The target was an XRE family transcriptional regulator from Eubacteriales.

Target sequence: MDVKKSEIAEEISRLCEERNITSYELAKRSGLQESSVRNMFQKGTTPTYRTLLKMCEGLGLTIPQFFDRSSFLEKLPTEEKELMSIYLKLDQKDRGHLVAYARKLIAQNEKETTL

Starting minibinder: SERERRRAAARLLIEVLIFELKSVKRRLKARGPEDLDGLDVDFEELEEFAEQNPRAAVAYLRDVISQGRSLQ

Predicted complex (target, then binder):
Amino acid sequence: MDVKKSEIAEEISRLCEERNITSYELAKRSGLQESSVRNMFQKGTTPTYRTLLKMCEGLGLTIPQFFDRSSFLEKLPTEEKELMSIYLKLDQKDRGHLVAYARKLIAQNEKETTL
Amino acid sequence: SERERRRAAARLLIEVLIFELKSVKRRLKARGPEDLDGLDVDFEELEEFAEQNPRAAVAYLRDVISQGRSLQ
Repeated sequence: MDVKKSEIAEEISRLCEERNITSYELAKRSGLQESSVRNMFQKGTTPTYRTLLKMCEGLGLTIPQFFDRSSFLEKLPTEEKELMSIYLKLDQKDRGHLVAYARKLIAQNEKETTL
Repeated sequence: SERERRRAAARLLIEVLIFELKSVKRRLKARGPEDLDGLDVDFEELEEFAEQNPRAAVAYLRDVISQGRSLQ
């Protein structure tokens, strides 16, 4: 089955390769099972946030530093463009949910402003 | 300021992406729990992450959602 591989998993793999760190050594540093790290690399699955935190700590990085060392943040469009892109990809039902959620946030912000 | 406006927009985007992630997980639930492993997001930890690093949180959520969509 062709599943898109996680860019996060690929970047962790690339960092390990640069530092000559095996999946066993990364798992040891991170307090993870070796099979979990190996499966992430082989299947290209996105780690959970907590697993990502542990792996970054094992590599001597904070999560912001991890994202900053590659083009992750430079490739992000502006927030407004991203919202429009999401809206256009949603079906009609989900577009309705997005609009309803945005209206709730607007109402919440107005209450906080008028204290 | 423009910086504060962009941070506010990023926080709204994060809420939208969380809503989208929940939608993806709902569509996948009939296929079995193992298909949901890569989509496990601890929202309390993510909220702390997003408060300090909103653009990094967006990048993370985009990766999670993209993987979930490829399973559909």

All structures and effects on binding described here were computed, and none was measured in a laboratory.

The first step edited the binder from R to F at position 31 and from S to T at position 70. R31, in helix 1, had no lasting contact with the target, while S70, in helix 3, lay against target V3 and K4. Predicted binding was greatly reduced, and the starting design remained the parent sequence. The variant could not be placed reliably on the target, and neither edit could be blamed alone.

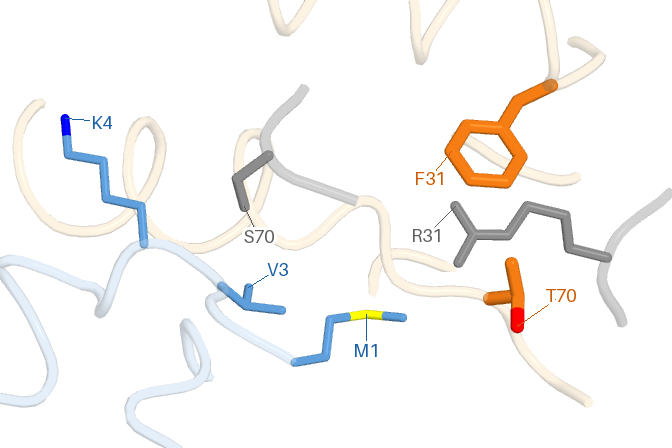
S to T at position 70 and R to F at position 31 are overlaid on the earlier pose, with old side chains gray, new ones orange and target M1, V3 and K4 blue. In every panel, a dashed line is a polar contact in that particular model; the text counts only contacts that most of the models share.

The second step changed Y to T at position 60, in helix 3. The tyrosine touched target I8, T46, T48, Y49 and L52 and hydrogen bonded to the backbone of P47 and Y49. The edit was predicted to be harmful and was dropped. No dependable complex emerged, plausibly because threonine, despite its hydroxyl, was too short to fill the same space or reach that backbone.

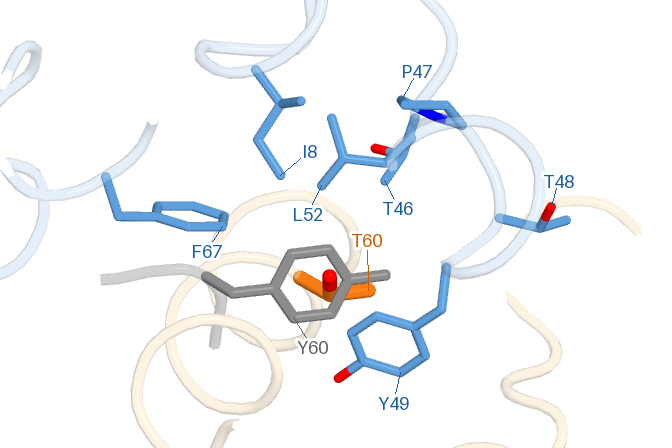
Y to T at position 60 is shown with target I8, T46, P47 and Y49.

The third step combined A to G at position 10 with V to F at position 58. A10, in helix 1, only grazed target E79, and V58, in helix 3, rested on target L76. The pair was predicted to bind worse and was discarded. Its binding mode was uncertain; glycine may have loosened the helix, or phenylalanine may have crowded the interface.

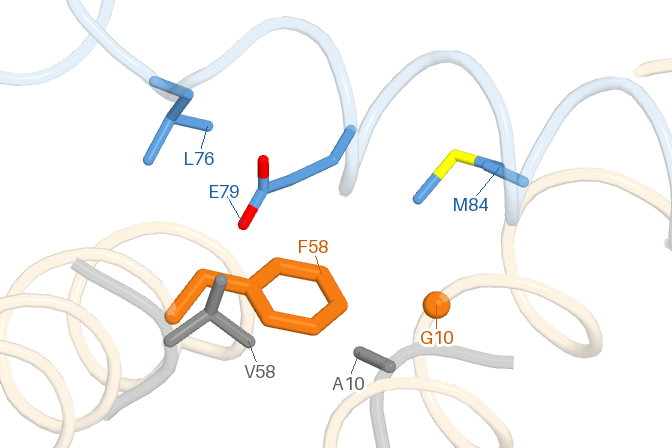
V to F at position 58 and A to G at position 10 appear with target L76, E79 and M84.

The fourth step made the edit Y to M at position 60, replacing the ring that lay against target I8 and the loop around T46. A large predicted loss followed, and tyrosine stayed. No convincing arrangement was found, which suggested that a flexible hydrophobic chain could not stand in for a rigid ring bearing a hydrogen-bonding group.

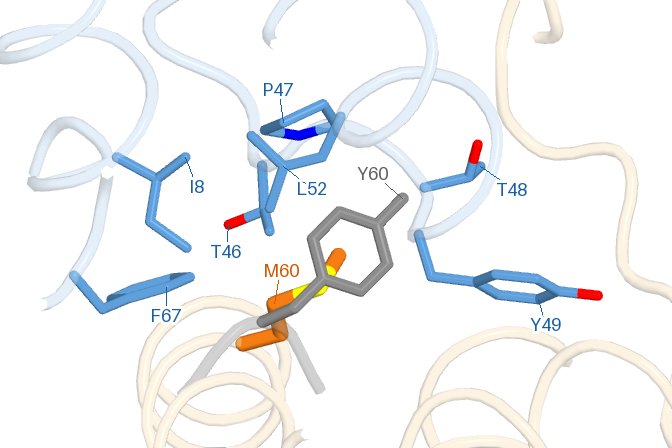
Y to M at position 60 is shown among target I8, T46, P47 and Y49.

The fifth step changed E to R at position 2 and Q to R at position 67. E2 had no regular partner, whereas Q67, in helix 3, hydrogen bonded to the backbone of target G44. Predicted binding was improved, and both edits entered the parent sequence. R67 kept the G44 bond and also lay along target V3 and T45, although binder Y60 no longer packed against target Y49. R2 stayed clear of the target, so the longer reach of R67 was the likelier explanation, though it was not tested alone.

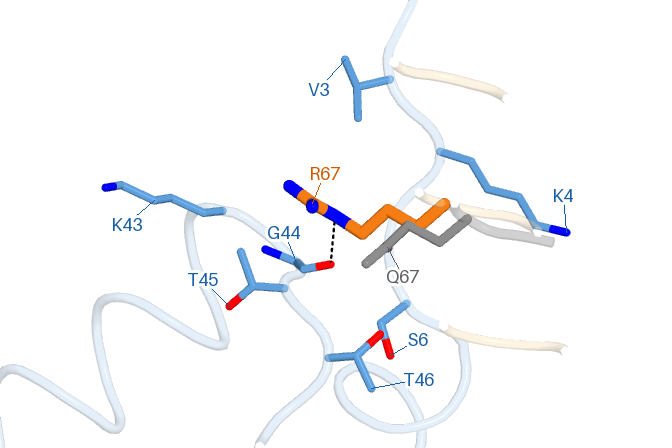
Q to R at position 67 is drawn with target V3, G44 and T45.

The sixth step paired L to H at position 17 with E to W at position 45. L17, in helix 1, made no consistent target contact, and E45, in helix 2, leaned on target Y49. The edits were predicted to impair binding severely and were not kept. The complex was left unresolved. Histidine may have disturbed the binder's own packing, or tryptophan may have fitted poorly beside target Y49.

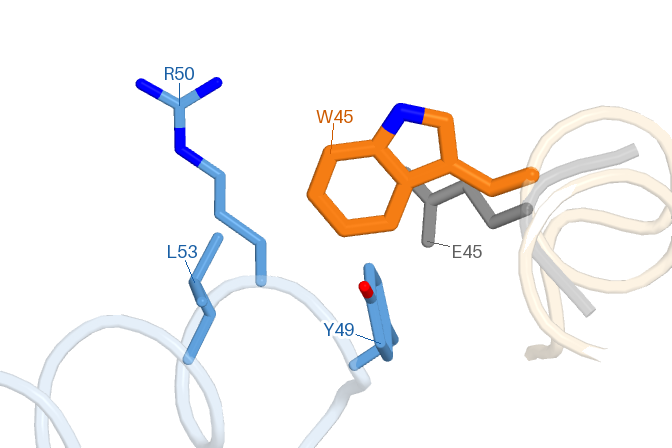
E to W at position 45 is shown with target Y49, R50 and L53.

The seventh step edited neighbours in helix 3, D to E at position 63 and V to S at position 64. D63 hydrogen bonded to target S6, T46 and the backbone of E7 and touched S6 and I8, while V64 sat against target T46. The variant was predicted to bind far worse and was set aside. It had no reliable placement, perhaps because a longer acid strained the hydrogen bonds while serine removed nonpolar packing.

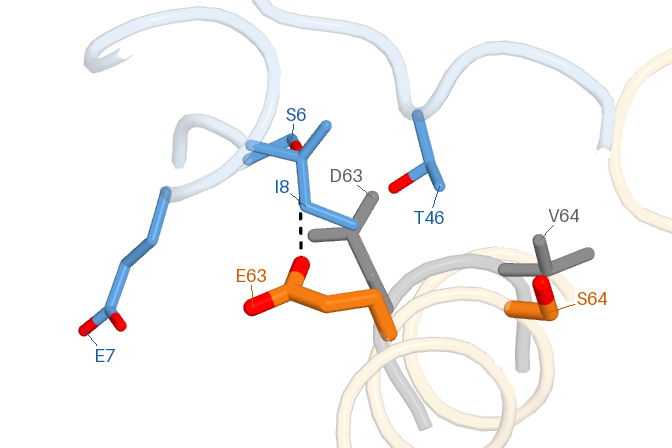
D to E at position 63 and V to S at position 64 appear with target S6, E7, I8 and T46.

The eighth step introduced E to D at position 45 and S to W at position 70. E45 touched target Y49, and S70 touched target V3 and K4 and hydrogen bonded to the K4 backbone. The result was a predicted loss, so the parent sequence stood. D45 contacted target Y49 and formed a salt bridge with R50, while W70 still touched target V3 and K4 but bonded to the D2 backbone instead. Binder V58 lost its contact with target L76, hinting that the new contacts came at a cost elsewhere.

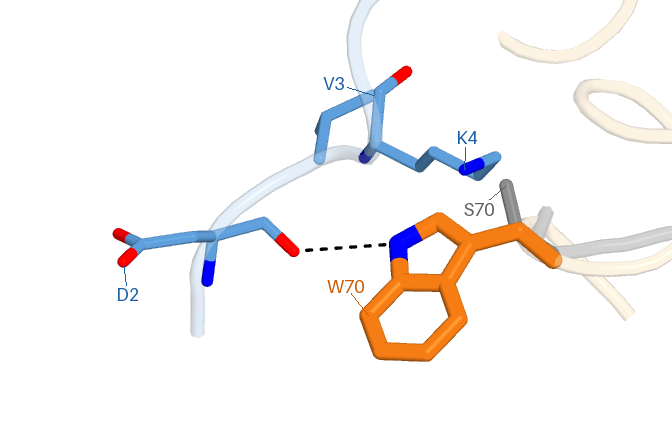
S to W at position 70 is drawn with target D2, V3 and K4.

The ninth step changed L to I at position 13 and Y to V at position 60. In this parent sequence L13, in helix 1, had no stable partner, and Y60 touched target I8 and T46 and bonded to the backbone of P47 and Y49. Predicted binding fell sharply, and both edits were dropped. No trustworthy complex was obtained. Valine's inability to make the tyrosine's hydrogen bonds was a likely cause, although isoleucine may have contributed.

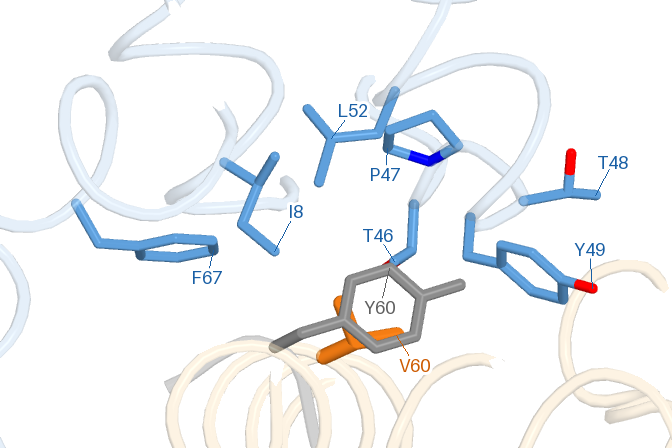
Y to V at position 60 is shown with target I8, T46, P47 and Y49.

The tenth step joined A to L at position 9 with D to W at position 37. A9, in helix 1, lacked a persistent contact, and D37, in a loop, formed a salt bridge with target K43. The pair was predicted to be harmful and was not retained. L9 reached target E80 and W37 met target T45, but the salt bridge was gone. Hydrophobic contacts with polar residues probably made a poor exchange for it.

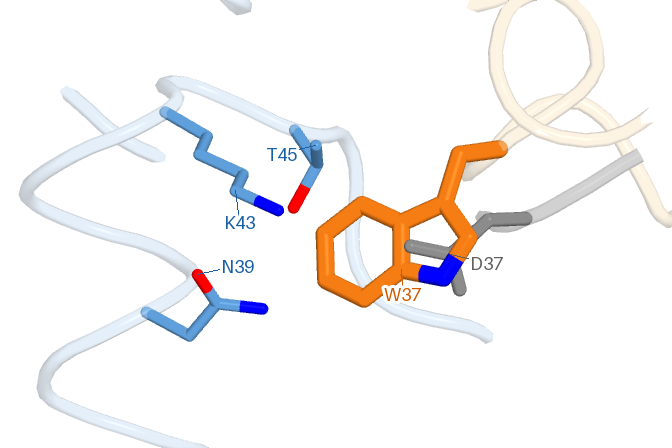
D to W at position 37 appears with target N39, K43 and T45.

The eleventh step made Y to L at position 60 and R to K at position 67. Y60 engaged target I8, T46 and the nearby backbone, and R67 engaged target V3, G44 and T45. A large predicted loss left the parent sequence as it was. The variant's position on the target was unclear. Leucine preserved hydrophobicity and lysine preserved charge, so shape or hydrogen bonding presumably mattered at one or both sites.

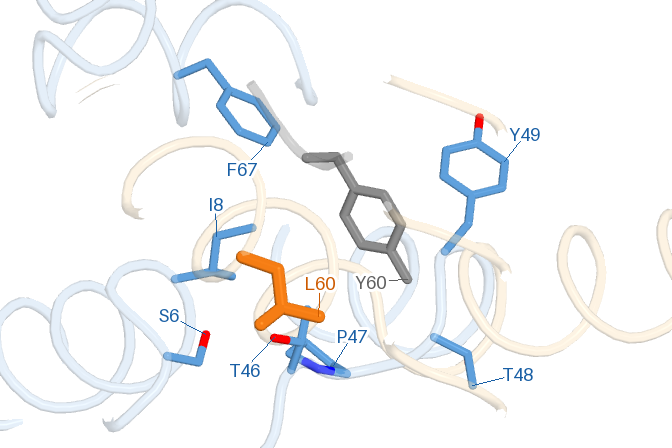
Y to L at position 60 is overlaid on the earlier pose with target I8, T46, P47 and Y49.

The twelfth step tested D to E at position 63 alone, replacing the aspartate bonded to target S6, T46 and the E7 backbone. It was predicted to impair binding and was rejected. E63 kept the bonds to S6 and E7, and remained near the negative charge of E7, but lost the bond to T46. One extra methylene apparently spoiled the bridge between these target segments. The loss was milder than in the seventh step, implying that serine at position 64 had added harm there.

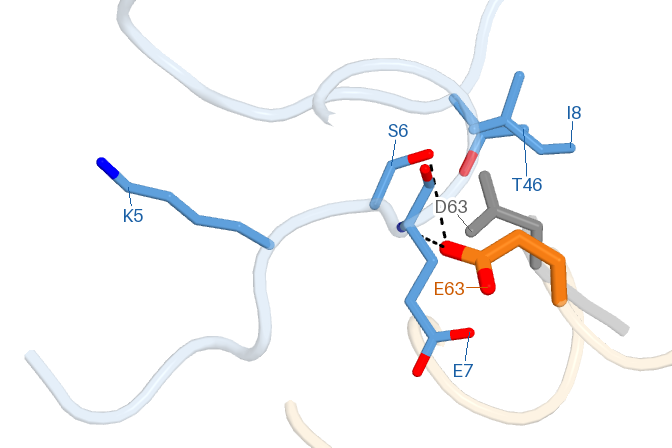
D to E at position 63 is drawn with target S6, E7, I8 and T46.

The thirteenth step changed D to L at position 37 and E to R at position 45, where the acids had respectively paired with target K43 and touched target Y49. The variant was predicted to bind much worse and was discarded. No clear binding mode remained. Removing both acids, and adding a positive charge near target R50, may have worked against this basic surface.

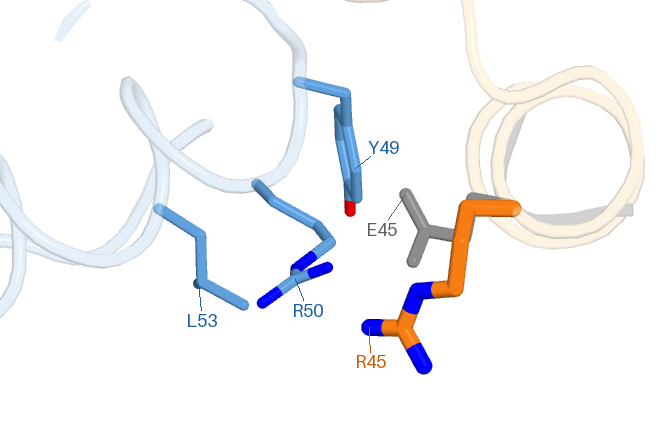
E to R at position 45 is shown with target Y49, R50 and L53.

The fourteenth step combined A to E at position 8 with L to M at position 71. A8, in helix 1, had no sustained contact, and L71, at the end of helix 3, touched target V3. The pair was predicted to be helpful and was carried forward. M71 kept the V3 contact and E8 lay against target Y87, while binder R6 gained target L88 and binder R5 met target R95 despite their like charges. Closer engagement of helix 1 could explain the gain, but the edits were not separated.

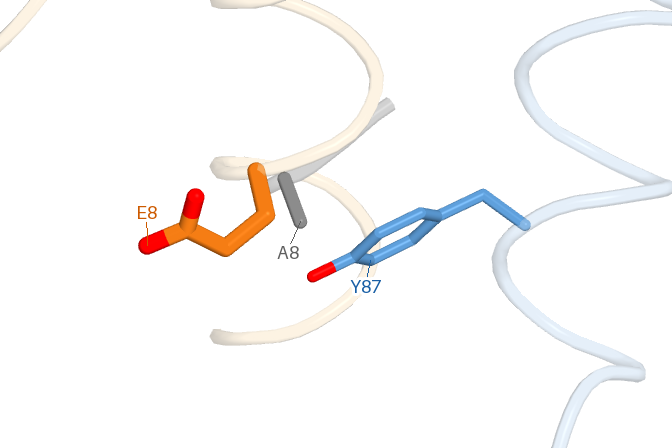
A to E at position 8 appears with target Y87, the old binder overlaid on the new pose.

The fifteenth step changed S to E at position 66, in helix 3, where serine hydrogen bonded to target K4. Predicted binding was essentially unchanged, and the edit was not adopted. E66 only brushed K4, while binder D37 gained contact with target T45 and binder S70 with target V3. These additions may have offset the lost hydrogen bond.

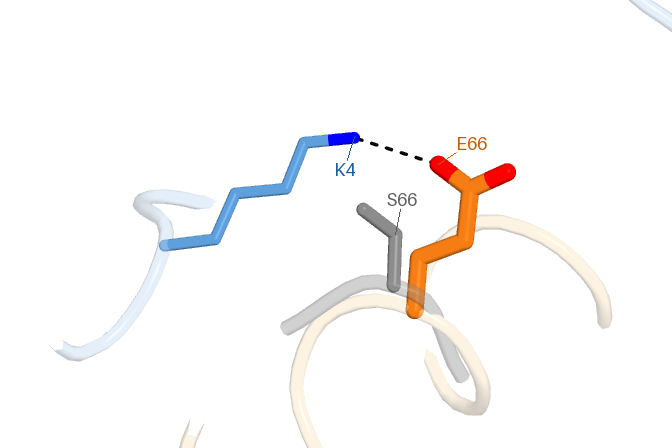
S to E at position 66 is shown with target K4.

The sixteenth step made E to K at position 45 and Y to M at position 60. E45 now touched target Y49 and formed a salt bridge with R50, and Y60 contacted target I8, T46 and the P47 backbone. The edits were predicted to be very harmful and were abandoned. The complex could not be modelled with confidence. Methionine had already caused a large predicted loss alone, so any repulsion between the lysine and target R50 remained conjecture.

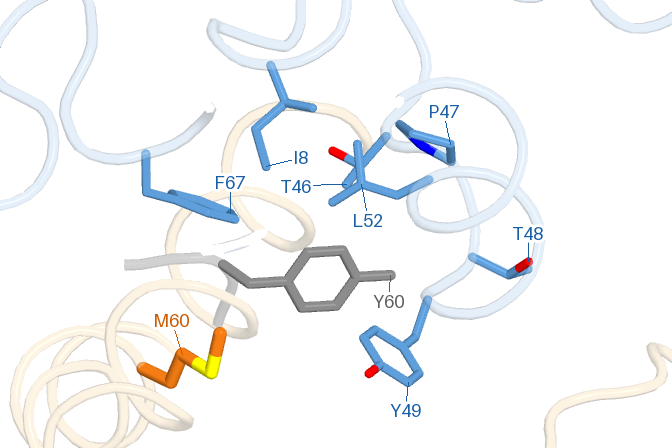
Y to M at position 60 is overlaid on the earlier pose with target I8, T46 and P47.

The seventeenth step paired A to V at position 9 with V to G at position 64. A9 by then nestled against target M84 and Y87, and V64 against target T46. Predicted binding was strongly reduced, and neither edit was kept. No settled arrangement was found. Valine may have been too bulky at the first site, while glycine removed a contacting side chain and may have weakened helix 3.

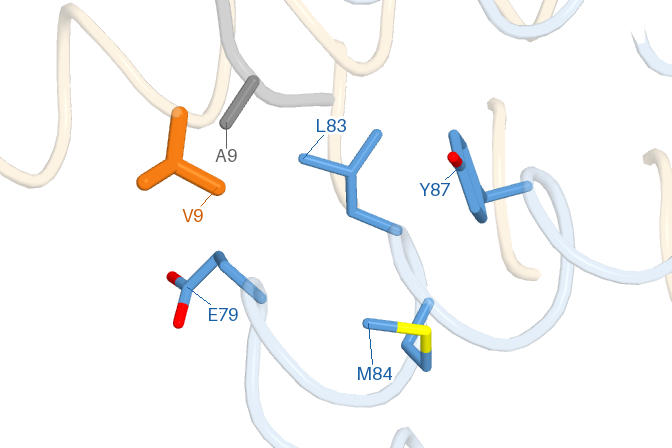
A to V at position 9 is drawn with target E79, L83, M84 and Y87.

The eighteenth step changed S to D at position 66, again replacing the serine bonded to target K4. It gave a large predicted gain and was kept. D66 formed a salt bridge with K4. Since glutamate had offered the same charge without benefit, the shorter aspartate probably held its carboxylate in a better position to meet the lysine.

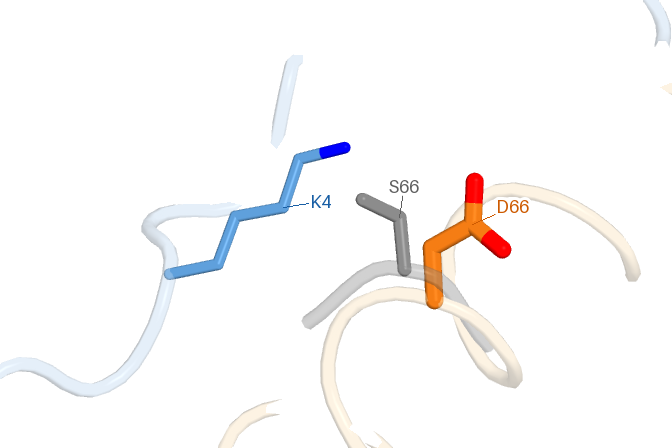
S to D at position 66 is shown with target K4.

This variant was the best overall and was predicted to bind far better than the starting design, having acquired R2, E8, D66, R67 and M71.

Final sequence: SRRERRREAARLLIEVLIFELKSVKRRLKARGPEDLDGLDVDFEELEEFAEQNPRAAVAYLRDVIDRGRSMQ

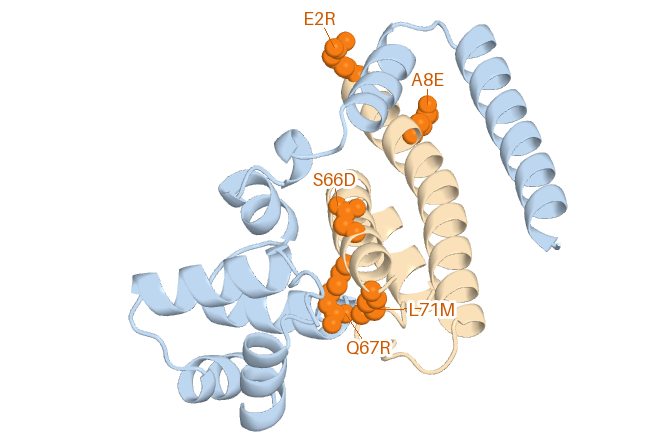
The whole final complex shows the target in pale blue, the binder in pale orange and the side chains that differ from the start as orange spheres.

The predictions favored a binder anchored by helix 3. They called for tyrosine at position 60 against target I8, T46 and the P47 backbone, aspartate at 63 bridging target S6 and T46, valine at 64 on target T46, and aspartate at 66 paired with target K4. With support only from paired edits, they also favored arginine at 67 along target V3, G44 and T45, acids at 37 and 45 near target K43 and R50, a small residue at 9, and glutamate at 8, which in the final model bonded to target Y87 and paired with R95. They argued against smaller or nonaromatic replacements for Y60, lengthening the acids at 63 and 66, bulky or positive residues at 45, and new glycines in the helices.